User: A helix-borne tryptophan marks the site on this target, the enamine deaminase RidA from unclassified Acidobacteriota.

Target: MKKTTTLLLLVLVTVAPVAAQKLEKINPPGLSKPASGTYTQIVRAGKLLFIAGQTATNSEGKVVGPGMKEQVDQVFANLLTALKSQGADFSQVVKMTTYVTSISEFRAPDVAAVRARWVGSSPPANTLVQIQQLADPAYKVEIEATAVLP

Starting nanobody: QWQLVESGGGLVQAGGSLRLSCTASGFTFSDYFMGWYRQTAGNEREWVAFITFAGATYYADSVKGRFTISRDNAKNTVYLQMNSLKPEDTAVYYCAAETPRSFGKADSKYKYWGQGTPVTVSS

Numbering runs sequentially along each chain, with no antibody scheme. What does the first trial, F103E in CDR3, do?

Advisor: It is predicted to bind far worse. Every structure and binding effect here comes from computed models, not measurement. Binder F103 rests against target L80 and K84, with a backbone hydrogen bond to K84. With glutamate, no reliable pose emerges, so the starting design remains the current lead.

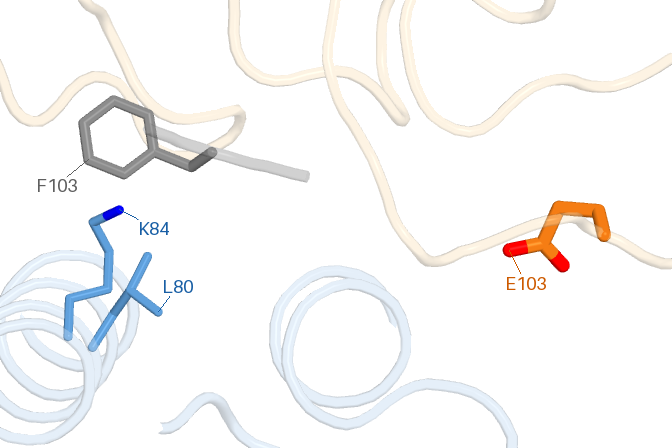
F103E overlaid on the earlier pose, with the old side chain gray, the new one orange, and target L80 and K84 blue. Only one of the repeated predictions is pictured each time, with dashes for its possible hydrogen bonds; the text counts only contacts that most of the models share.

User: What about Y58N in CDR2?

Advisor: This swap is predicted to bind better and becomes the current lead. Tyrosine hydrogen-bonds to target Q74 and N78 and touches A77, while asparagine only grazes T81 in this model. These contacts don't explain the gain.

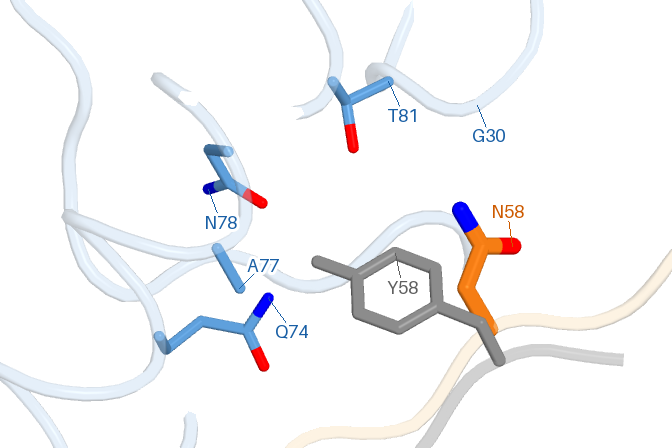
Y58N with target G30, Q74, A77, N78 and T81.

User: And A54V in the same loop?

Advisor: Better binding is predicted, so it joins Y58N in the current lead. Alanine touches target D73, whereas valine also reaches V114, plausibly adding hydrophobic packing. Binder G65 gains a backbone hydrogen bond to target E60.

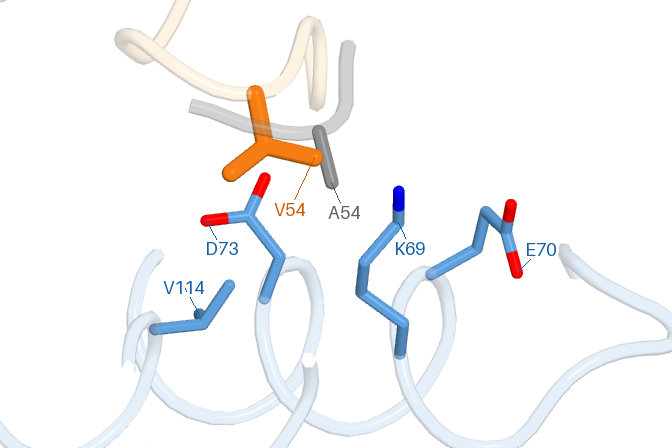
A54V with target K69, E70, D73 and V114.

User: How does F50Y in CDR2 fare?

Advisor: Predicted binding is about the same, so F50 stays. Phenylalanine sits against target A77, while tyrosine merely brushes A77, L80 and T81. Gains and losses elsewhere may cancel out.

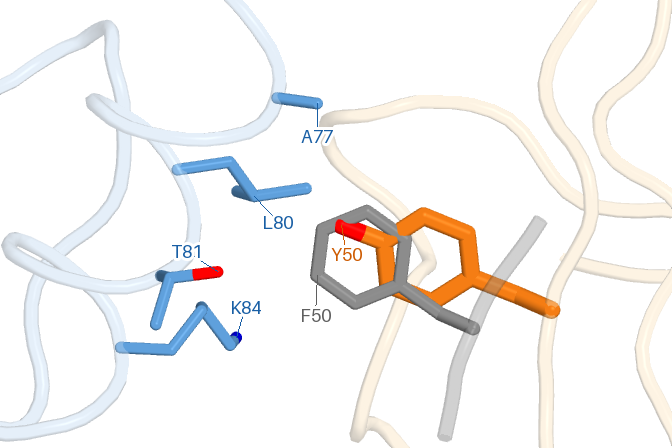
F50Y with target A77, L80, T81 and K84.

User: What does N58H do to the binder?

Advisor: It is predicted to bind worse. In the current lead's model, binder N58 hydrogen-bonds to target Q74, N78, T81 and the S59 backbone. Histidine keeps the first three but trades S59 for G30, and binder Y59 also loses its bond to target S59. The ring may fit this polar patch less neatly.

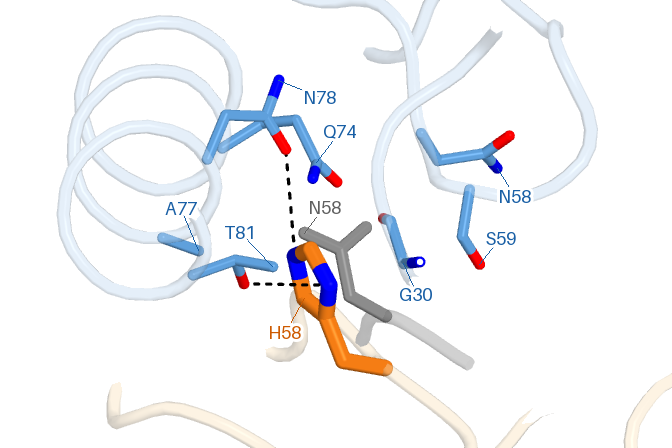
Binder N58H with target G30, S59, Q74, N78 and T81.

User: And N58F?

Advisor: Predicted binding is worse here too, so asparagine stays. Phenylalanine lies against target A77 and T81, but its side chain cannot make asparagine's hydrogen bonds, a likely cost.

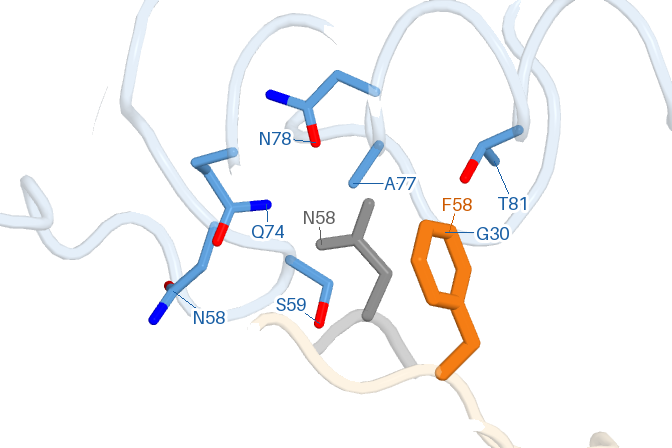
Binder N58F with target S59, Q74, A77, N78 and T81.

User: What does F103E do on the current lead?

Advisor: Now it is predicted to bind far better, and it is carried forward. Phenylalanine touches target K84, while glutamate has no lasting target contact. Binder S102 gains a backbone hydrogen bond to target D89, although binder K105 loses its salt bridge there and binder G65 its bond to target E60. That hardly accounts for so large a gain, but the reversal from the first trial suggests the swap depends on the accompanying A54V/Y58N.

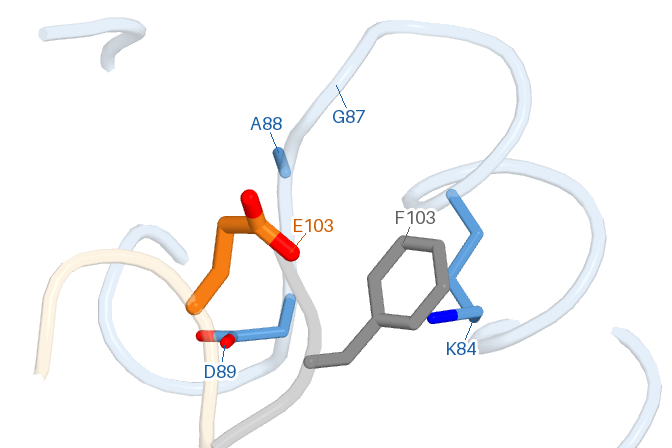
F103E with target K84, G87, A88 and D89.

User: How about F53E in CDR2?

Advisor: Far worse binding is predicted, and F53 stays. Its ring lies against target R117 and W118. Glutamate forms a salt bridge with R117 but gives up W118, and binder V54 loses target V114. A charge pair apparently cannot replace that packing.

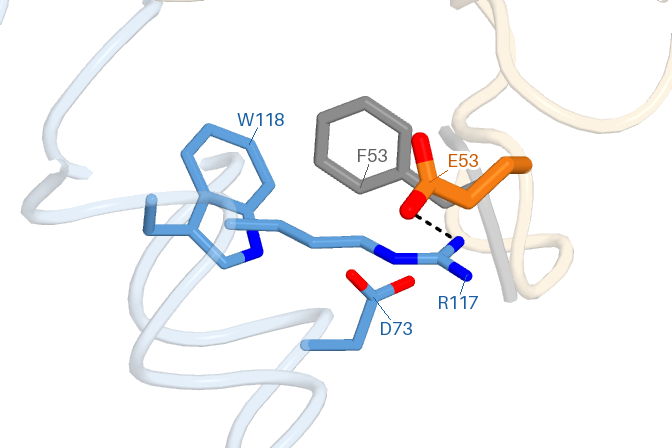
F53E with target D73, R117 and W118.

User: What happens with P100R in CDR3?

Advisor: That variant is predicted to bind far worse and is dropped. Proline touches target W118 and shares a backbone-to-backbone hydrogen bond with target F90. Arginine still reaches W118, but the bond disappears, the pose shifts, and binder R101 leaves F90. Proline's rigidity may hold the loop in place.

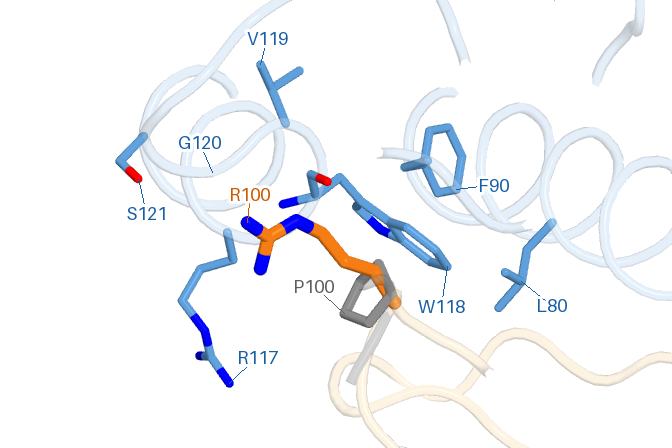
P100R with target L80, F90, R117, W118 and V119.

User: And N58F, now with F103E present?

Advisor: It is predicted to bind far worse, so the current lead stands. Asparagine's hydrogen bonds give way to contact with target A77 alone, again suggesting that this position needs a compact polar group.

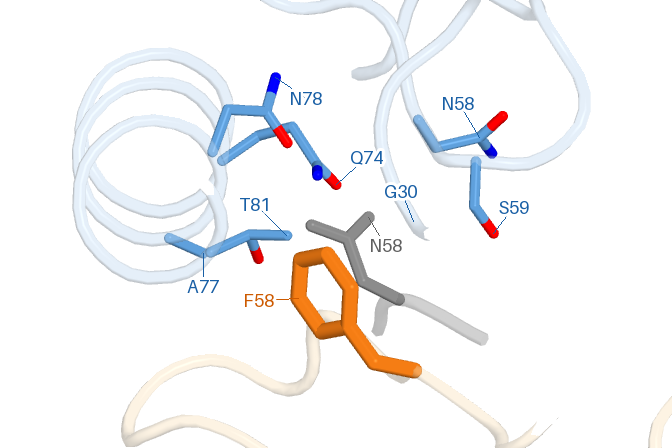
Binder N58F with target S59, Q74, A77, N78 and T81.

User: What about its neighbor, Y59L?

Advisor: Predicted binding hardly changes, and tyrosine stays. Both residues touch target E60 and make a backbone hydrogen bond to target S59, so the aromatic ring seems dispensable.

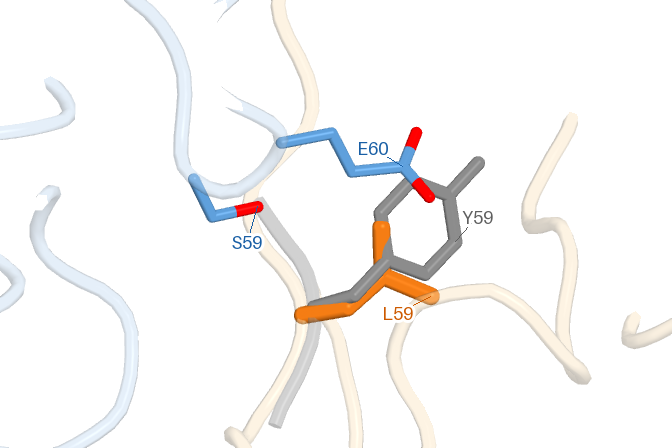
Y59L with target S59 and E60.

User: How does T52R in CDR2 turn out?

Advisor: The prediction is far worse binding, so T52 remains. Threonine hydrogen-bonds to target D73 and nestles against D73 and W118. Arginine keeps W118, makes a salt bridge with D73 and reaches Q74 and A77. However, the pose moves, and binder W47, F50 and A56 lose contacts with target G30, A77 and D73, respectively. The long side chain probably disturbs its neighbors' fit.

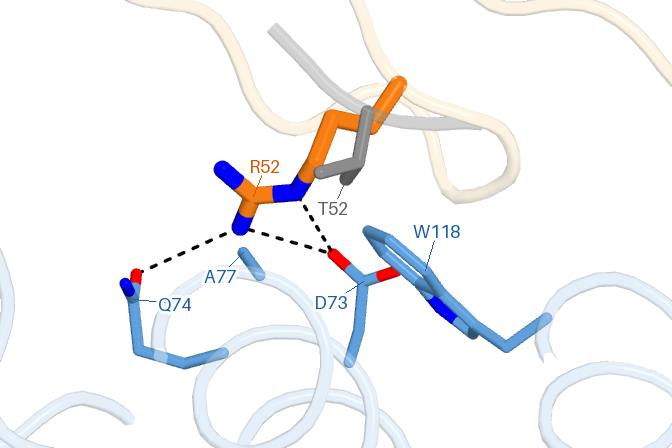
T52R with target D73, Q74, A77 and W118.

User: And P100Y?

Advisor: It is predicted to bind far worse and is set aside. Tyrosine touches target L80 and D89 and hydrogen-bonds to K84, but loses proline's contacts with F90 and W118. As with arginine, binder R101 leaves target F90, and here binder S102 also loses target D89. Both swaps point to loop shape.

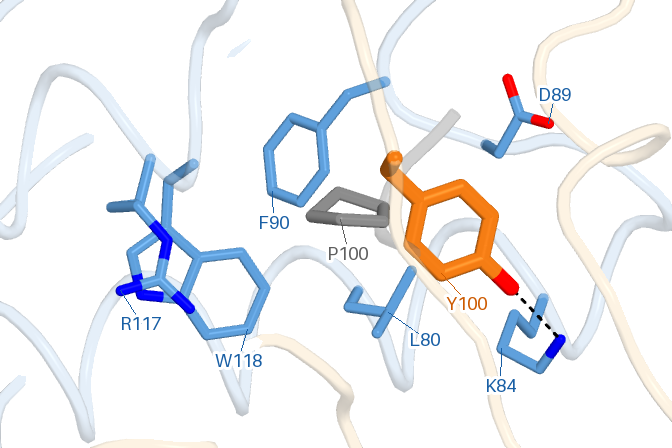
P100Y with target L80, K84, D89, F90 and W118.

User: What does S102G do in that loop?

Advisor: Binding is predicted to stay about level, and serine is retained. Glycine preserves the backbone hydrogen bond to target D89, which suggests the serine side chain adds little.

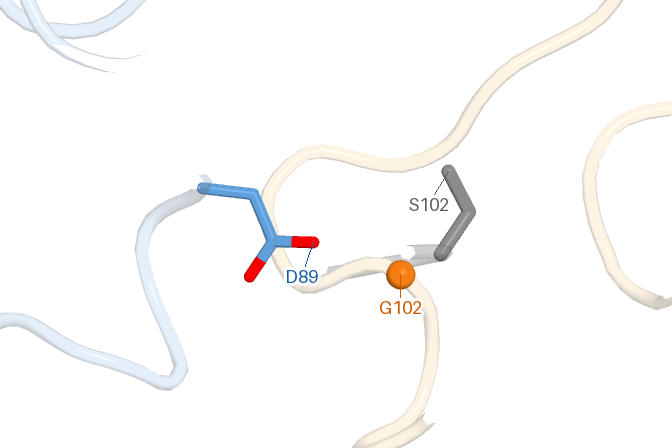
S102G with target D89.

User: What about reversing a charge with E103R?

Advisor: No clear change in binding is predicted, so E103 stays. Glutamate has no steady partner, while arginine touches target S91, and binder F50 gains target T81. Negative charge therefore seems unlikely to explain the earlier gain from F103E.

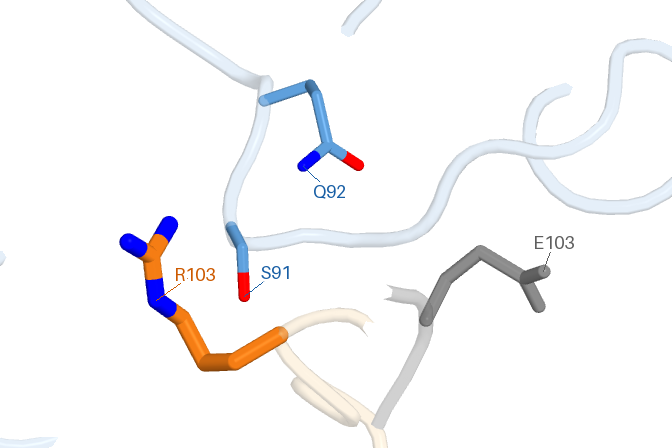
E103R with target S91 and Q92, the earlier binder overlaid on the new pose.

User: And V54A?

Advisor: Returning to alanine is predicted to bind worse, so valine stays. Contact with target D73 survives but V114 is lost, supporting the idea that valine's extra reach matters.

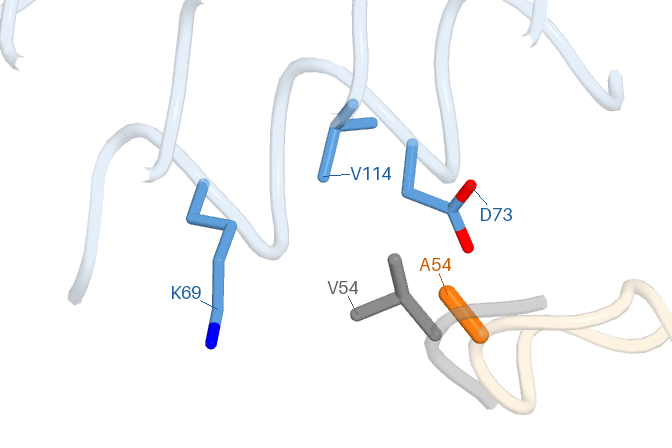
V54A with target K69, D73 and V114.

User: Which design is best overall, and what does this target want?

Advisor: The A54V/Y58N/F103E design, which has a confidently modelled interface and is predicted to bind far better than the start.

Final nanobody: QWQLVESGGGLVQAGGSLRLSCTASGFTFSDYFMGWYRQTAGNEREWVAFITFVGATNYADSVKGRFTISRDNAKNTVYLQMNSLKPEDTAVYYCAAETPRSEGKADSKYKYWGQGTPVTVSS

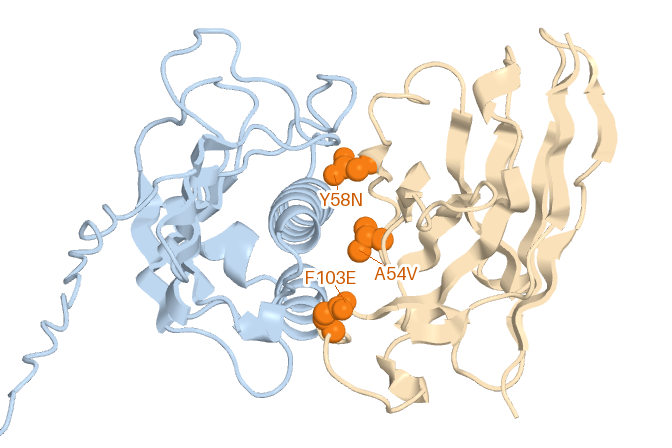
The final complex, with the target pale blue, the binder pale orange, and the A54V/Y58N/F103E side chains as orange spheres.

The predictions favor a closely fitted CDR2: small, polar T52 at target D73, aromatic F53 against target R117 and W118, and hydrophobic V54 reaching target V114. Binder position 58 does best with a compact amide that can bond to target S59, Q74, N78 and T81.

In CDR3, they favor P100 beside target F90 and W118. Once A54V/Y58N is present, they prefer glutamate or arginine to phenylalanine at binder position 103. Binder positions 50, 59 and 102 tolerate the swaps tried.

They disfavor rings at binder position 58, large replacements at 52 or 100, and trading the aromatic packing at 53 for a salt bridge.